Mutational analysis of a nanobody designed against prefoldin subunit alpha

The target is prefoldin subunit alpha from a Candidatus Bathyarchaeota archaeon.

Target sequence: MLLQELKKQLSRENPAQEDVREKVRNLAVELRLLEGAAGEVQARIGVVEAALREFNLATATIRGLEELKIDDEILVPIGAGSYVKAKLADTEKVLVNVGAGVTAEKNVKDALTLLENQINELEKMRGNLQQQFTQILERMEVLRSELRKFSQQMQTGT

Starting nanobody, numbered sequentially along the chain: QVKLQESGGGLVQPGGSLRLSCASSVPFFSKYIMGWYRQAPGKQRELVAGITSGGKTAYADSVKGRFTISRDDAKNTVFLQMNSLTTEDTAVYYCNADDSPSSDGIQYWGQGTQVTVSS

The predicted pose of the binder on its target:
Amino acid sequence: MLLQELKKQLSRENPAQEDVREKVRNLAVELRLLEGAAGEVQARIGVVEAALREFNLATATIRGLEELKIDDEILVPIGAGSYVKAKLADTEKVLVNVGAGVTAEKNVKDALTLLENQINELEKMRGNLQQQFTQILERMEVLRSELRKFSQQMQTGT
Amino acid sequence: QVKLQESGGGLVQPGGSLRLSCASSVPFFSKYIMGWYRQAPGKQRELVAGITSGGKTAYADSVKGRFTISRDDAKNTVFLQMNSLTTEDTAVYYCNADDSPSSDGIQYWGQGTQVTVSS
């Protein structure tokens, strides 16, 4: 890694290079911090995207109830790619999470409105996080450019 | 008006310990990258420790293993625990808040607190 090579070269150089060594050390710590921050934002994006997949699936399933009748056979996922067969008991109402671990019975229209509002909020959050990620990467590139300049200064002796 | 206020500096003997605190009034404190810098007479300001919003840390090699940065987002406070102090740790220590994820490098600085390590 370029940072490790610069540190190695600085330890072998004369004392007139001590100001450059201090600048390189500061940049190295800042880059490690920004790398950590970027990873944290990326992980948050992943959590939001997983939530979006769950809400979109629920919304699509609820919309699909309009095409089904009571007693139609459905497959209920039980995990590990496995299913049980069941019969649909209700095409007009569903149980949805309304927050704080509370589940409520809602008609299809109200359930869709609730889920779509939550999808909109999650999409706003993803957009904000993507912007933050881009900003961190841009700042990291500025710092890496500065490190390349110090590497060139050390090789030329200036 | 944003304020960062350091406290906990003072005079300590070599081998001793100090705990610095930085109280913050930055809005949305939990989104900031927080840092401690120090500046000794005649030297450049050095970044000694930093902590991300998610708690990841980085340290200058000169303090690694001896200093620990931490944050309490409920109290809008960042700390620097300094152990095994030497005379080379004598400096003014500054708290820094960095809004990099949402701005082009805007930073807030405290006024500094003096740490003196002397026998």

All structures and binding effects described here are computational predictions, and none is measured experimentally.

If A58K is made in the starting design, binding is predicted to be severely compromised. Binder A58, in CDR2, rests against target R32 and L33, whereas the variant has no reliable binding pose. Lysine may be too long for this space, and it would bring a positive charge near R32. The starting design remains the current lead.

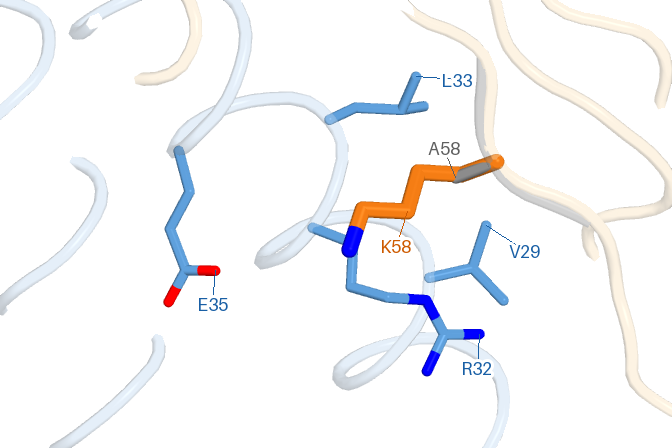
A58K superimposed on the lead's pose near target V29, R32, L33 and E35, with the old side chain in gray, the new one in orange and target residues in blue. Dashes in these pictures mark polar contacts in a single prediction; a bond that most other predictions lack is treated as absent in the text.

G50T is expected to weaken the complex greatly and is not kept. Binder G50, in CDR2, only grazes target L33, and with threonine the model finds no dependable arrangement of the two chains. Glycine may leave room for L33 that a branched side chain would fill.

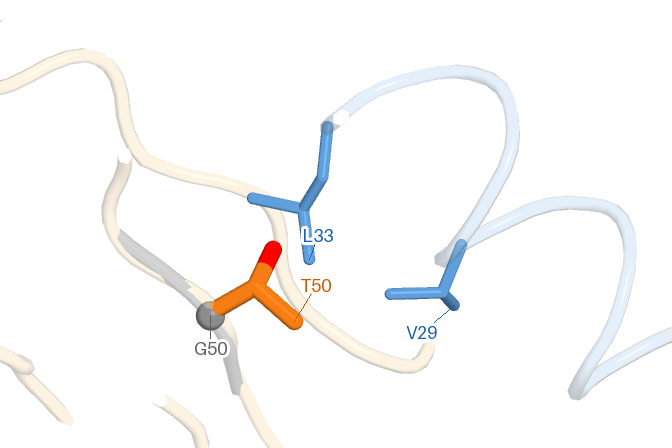
G50T superimposed on the lead's pose, with target V29 and L33.

Incorporating A58L is predicted to reduce affinity sharply, so the lead stands. The contacts of binder A58 with target R32 and L33 give way to an uncertain pose. Because uncharged leucine fares as poorly as lysine, size is a likelier limitation here than charge alone.

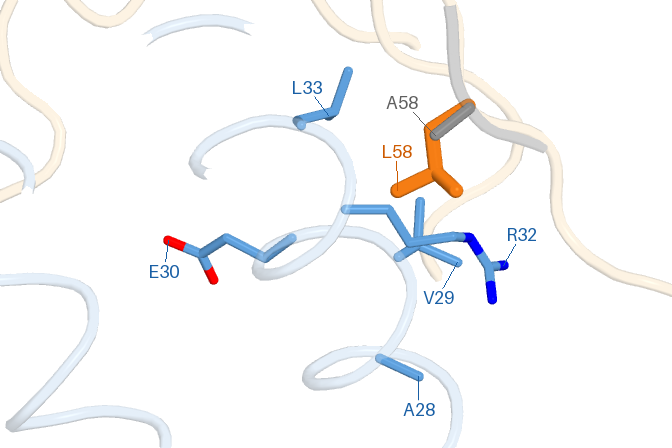
A58L superimposed on the lead's pose, with target A28, V29, E30, R32 and L33.

The computed affinity of the Q107L variant comes out far behind that of the current lead, which is retained. Binder Q107, in CDR3, makes only glancing contact with target R139, yet the variant cannot be placed with confidence. A polar side chain may suit the surroundings of arginine better, but so faint a contact does not explain so large an effect.

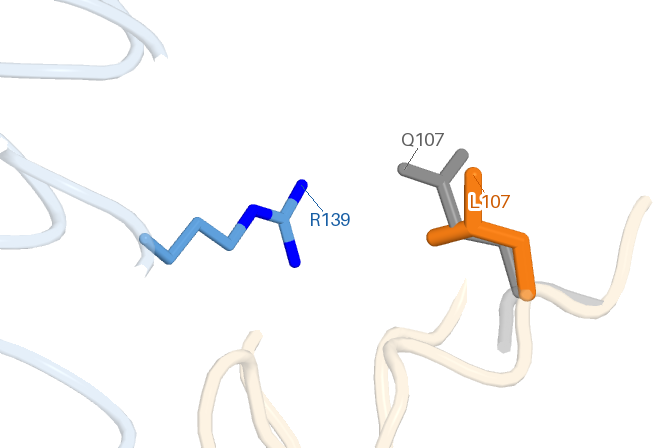
Q107L superimposed on the lead's pose, with target R139.

If D104S is made, binding is expected to improve. Neither aspartate nor serine at this CDR3 position keeps in steady contact with the target, so the contacts offer no explanation. Removing the negative charge might act indirectly, for example on loop shape. This variant becomes the current lead.

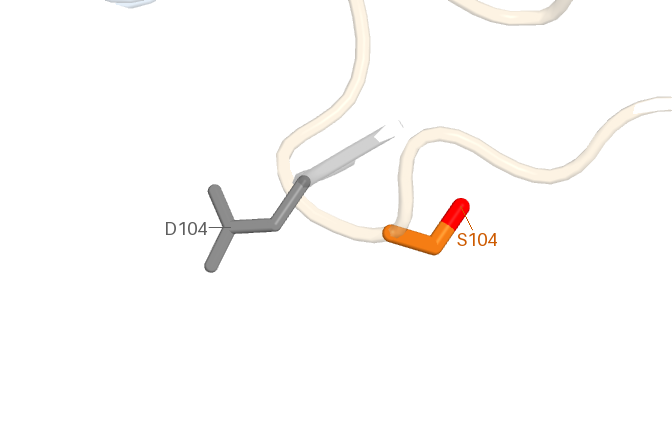
D104S, with no target residue close enough to be drawn.

T52S is expected to leave the complex much weaker and is set aside. Binder T52, in CDR2, lies against target L33 and A37 and hydrogen-bonds to target E40, while the serine variant has no well-defined pose. Serine keeps the hydroxyl but lacks the methyl group, which suggests that the nonpolar contact matters.

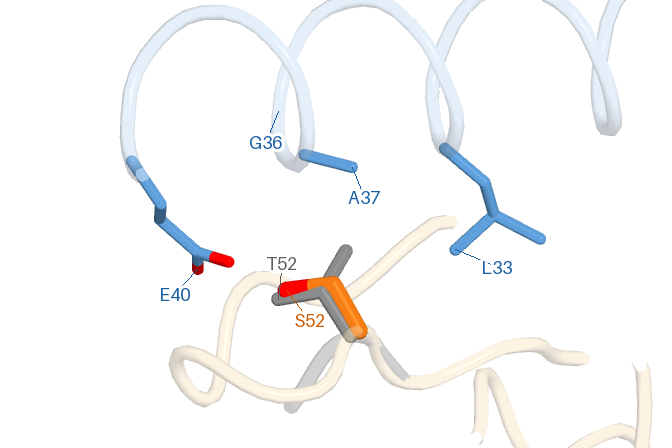
T52S superimposed on the lead's pose, with target L33, G36, A37 and E40.

Incorporating T52D is predicted to cause a large drop in affinity, and threonine stays. Again no reliable pose emerges. Aspartate would put a negative charge beside target E40 and offer little to target L33 and A37. Both substitutions are consistent with a site that needs the hydroxyl and methyl of threonine together.

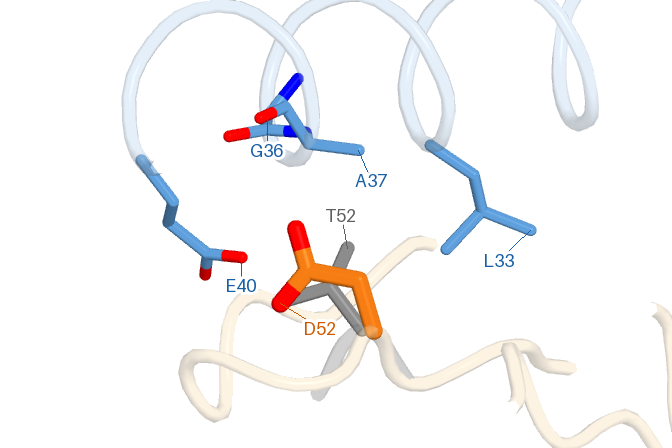
T52D superimposed on the lead's pose, with target L33, G36, A37 and E40.

The modelled affinity of the K56R variant falls behind that of the current lead, so lysine is kept. Binder K56, in CDR2, lies along target G36 and E40. Arginine preserves these contacts and adds a hydrogen bond to the G36 backbone and a backbone hydrogen bond with E40, while binder A58 gains contact with target R32. The contacts do not account for the decline, and they show that added hydrogen bonds need not improve a design.

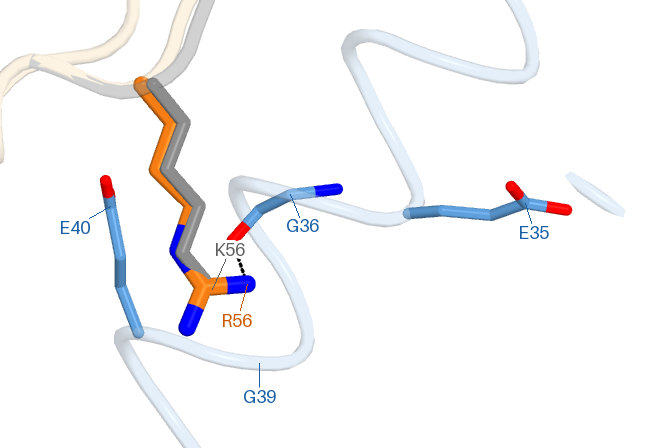
K56R, with target E35, G36, G39 and E40.

If P101A is made, the nanobody is predicted to bind better. In the current lead, CDR3 residue P101 only brushes target Q132, Q135 and I136. Alanine settles against Q132, although binder S100 loses a hydrogen bond to target R139. Releasing the backbone constraint of proline may let the loop sit more comfortably on this helix. The variant, which also carries D104S, becomes the current lead.

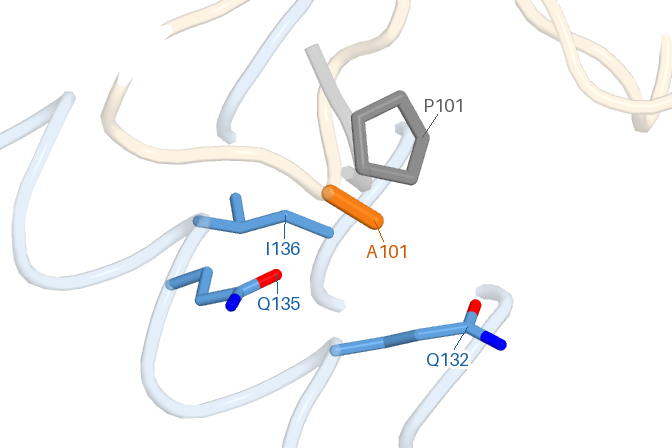
P101A, with target Q132, Q135 and I136.

S53D/D98S is expected to weaken the complex substantially and is not adopted. Binder S53, in CDR2, scarcely contacts target E40, whereas aspartate forms a salt bridge with target R44 but sits close to the like-charged E40. In CDR3, replacing binder D98 removes an unfavorable approach to target E30 but reduces its salt bridge with target R139 to a hydrogen bond. The new repulsion or the lost salt bridge could be responsible, and this variant cannot separate them.

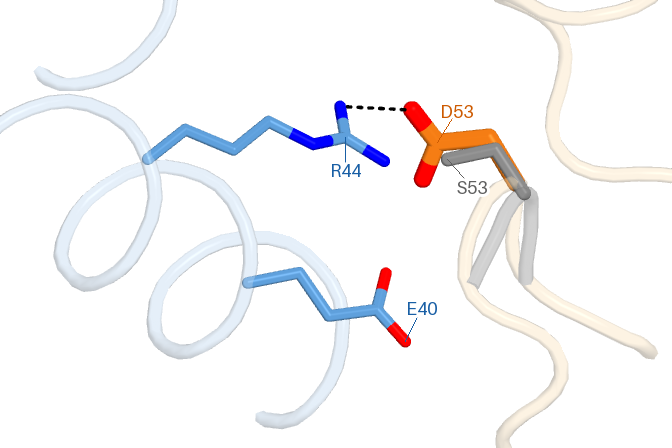
S53D in the double variant, with target E40 and R44.

Incorporating A58P/S100G is predicted to lower affinity greatly, leaving the lead unchanged. Binder A58 rests on target L33, and binder S100, in CDR3, lightly contacts target L34, A37, Q135, I136 and R139. The variant has no trustworthy pose. Proline could distort the CDR2 strand and glycine could loosen CDR3, but neither effect is isolated.

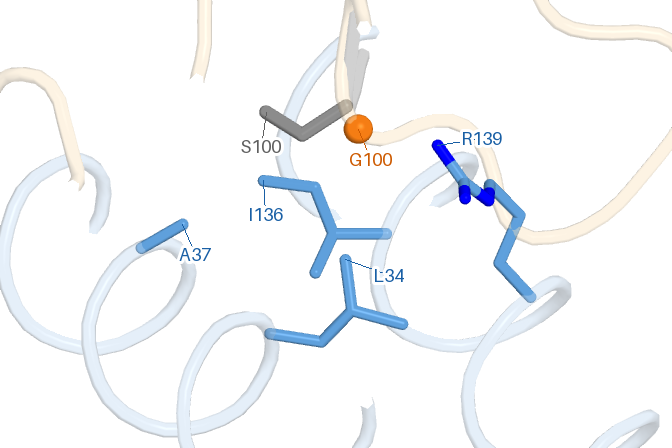
S100G in the double variant, superimposed on the lead's pose, with target L34, A37, I136 and R139.

The predicted affinity of the Y59E variant comes out about even with that of the current lead, which is kept. Both tyrosine and glutamate at this CDR2 position make a backbone hydrogen bond with target R32, and glutamate forms no salt bridge to it. A contact made through the main chain plausibly explains why such different side chains are tolerated.

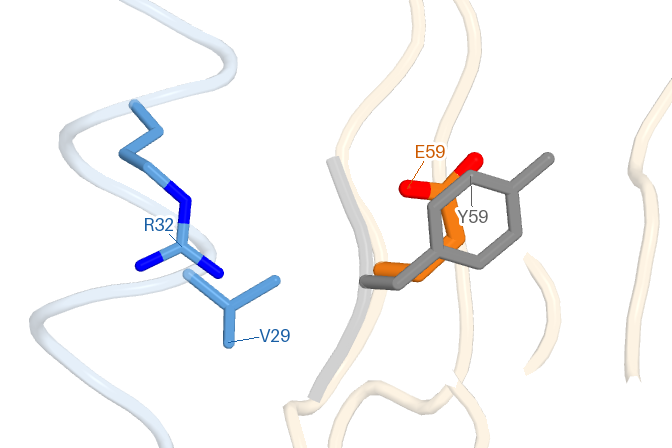
Y59E, with target V29 and R32.

If A58P/Y59G is made, binding is predicted to be badly impaired, and the pair is discarded. The lead has binder A58 on target L33 and binder Y59 bonded to target R32, but the variant's placement is uncertain. Proline at binder position 58 is common to both double variants that lose their pose, which makes it a suspect. It is never tested alone, however, and glycine could also destabilize the strand.

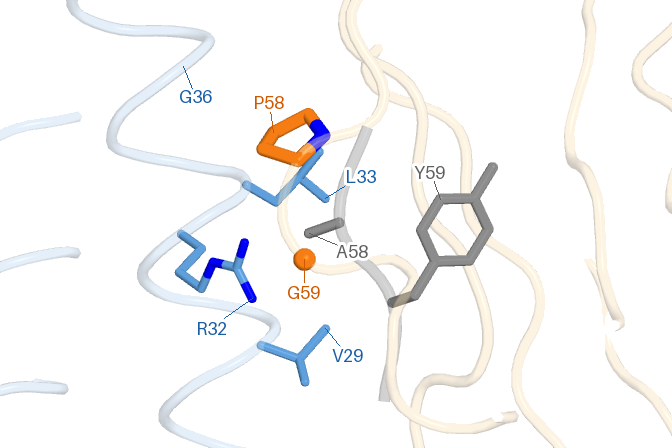
A58P/Y59G, with target V29, R32, L33 and G36.

K31P/S100V is expected to strengthen the complex. Binder K31, in CDR1, has no persistent target contact, while proline lightly touches target V41, Q132 and I136. Valine turns the marginal contacts of binder S100 into packing against target L34 and I136. Binder I33 also gains contact with L34, and binder K56 loses its packing on target E40. Better coverage of a hydrophobic patch is a plausible cause, although neither mutation can be credited alone. Both enter the current lead.

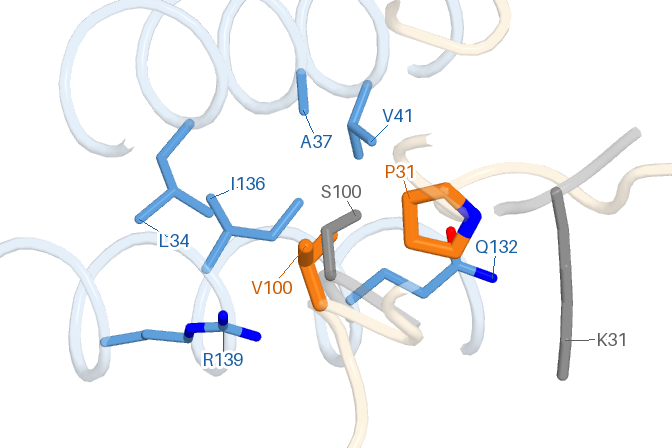
K31P/S100V, with target L34, A37, V41, Q132, I136 and R139.

Incorporating I33F/S103G is predicted to reduce affinity, so neither mutation is kept. Binder I33, in CDR1, sits against target L33, L34 and A37. Phenylalanine retains the leucine contacts but loses A37, as does binder T52. In CDR3, glycine replaces the faint contact of binder S103 with a backbone hydrogen bond to target Q135. The bulky ring may hold the nanobody away from A37, but the glycine could also contribute to the decline.

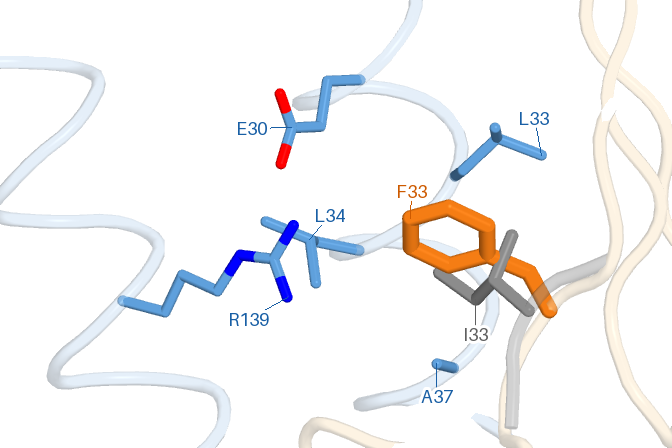
I33F in the double variant, with target E30, L33, L34, A37 and R139.

The computed affinity of the S103M variant is roughly level with that of the current lead, which stays in place. Serine and methionine both merely skim target Q135, suggesting that the longer side chain finds no useful surface at this edge of the interface.

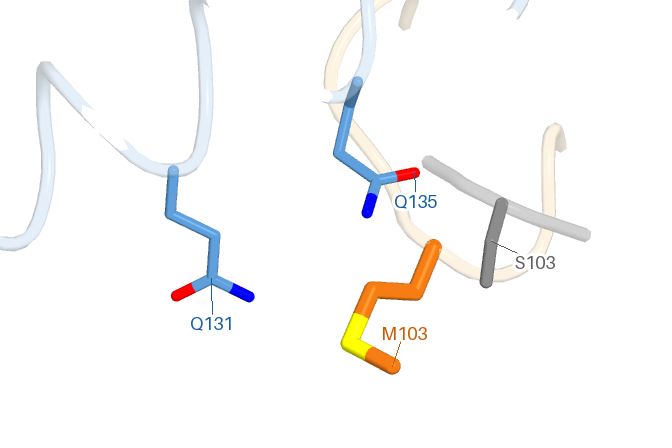
S103M, with target Q131 and Q135.

The best design overall is K31P/S100V/P101A/D104S. Its predicted binding is far better than that of the starting nanobody, and its interface is modelled with confidence.

Final sequence: QVKLQESGGGLVQPGGSLRLSCASSVPFFSPYIMGWYRQAPGKQRELVAGITSGGKTAYADSVKGRFTISRDDAKNTVFLQMNSLTTEDTAVYYCNADDVASSSGIQYWGQGTQVTVSS

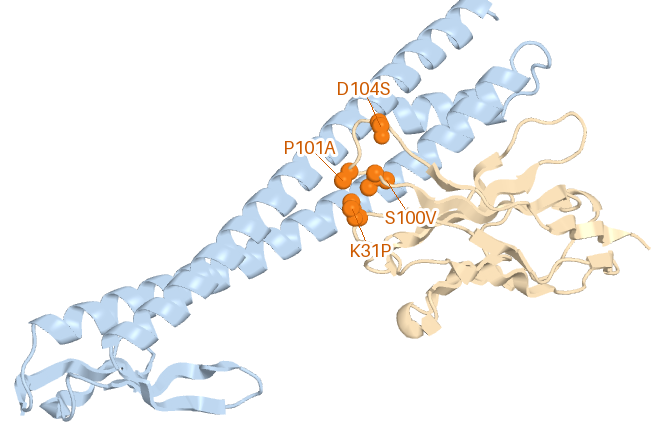
The final complex, with the target in pale blue, the binder in pale orange and side chains that differ from the start as orange spheres.

For this target, the predictions favor compact side chains covering the hydrophobic surface formed by its L33, L34, A37 and I136. On the binder, that means isoleucine at 33, threonine at 52, glycine at 50 and alanine at 58. The CDR3 loop does well with alanine at 101 against target Q132, serine at 104, and valine at 100, the last tested only together with proline at 31. Binder L47 extends the packing to target V29 and E30.

Polar contacts surround this core. Binder T52 and G54 hydrogen-bond to target E40, binder D98 pairs with target R139, and binder S30 and Q44 reach target R44 and D19, respectively. Backbone hydrogen bonds join binder R45 and L47 to target N26, and binder Y59 to target R32. Several of these positions are never varied, so their importance is inferred from the structure alone.

Binder positions 59 and 103 appear to tolerate some change without benefit. The predictions argue against enlarging binder residues 50 or 58, replacing T52, or introducing K56R or Q107L. With less certainty, since these occur only in double variants, they also disfavor proline at 58, an aromatic ring at 33, an acid at 53 beside target E40, and loss of the salt bridge to target R139.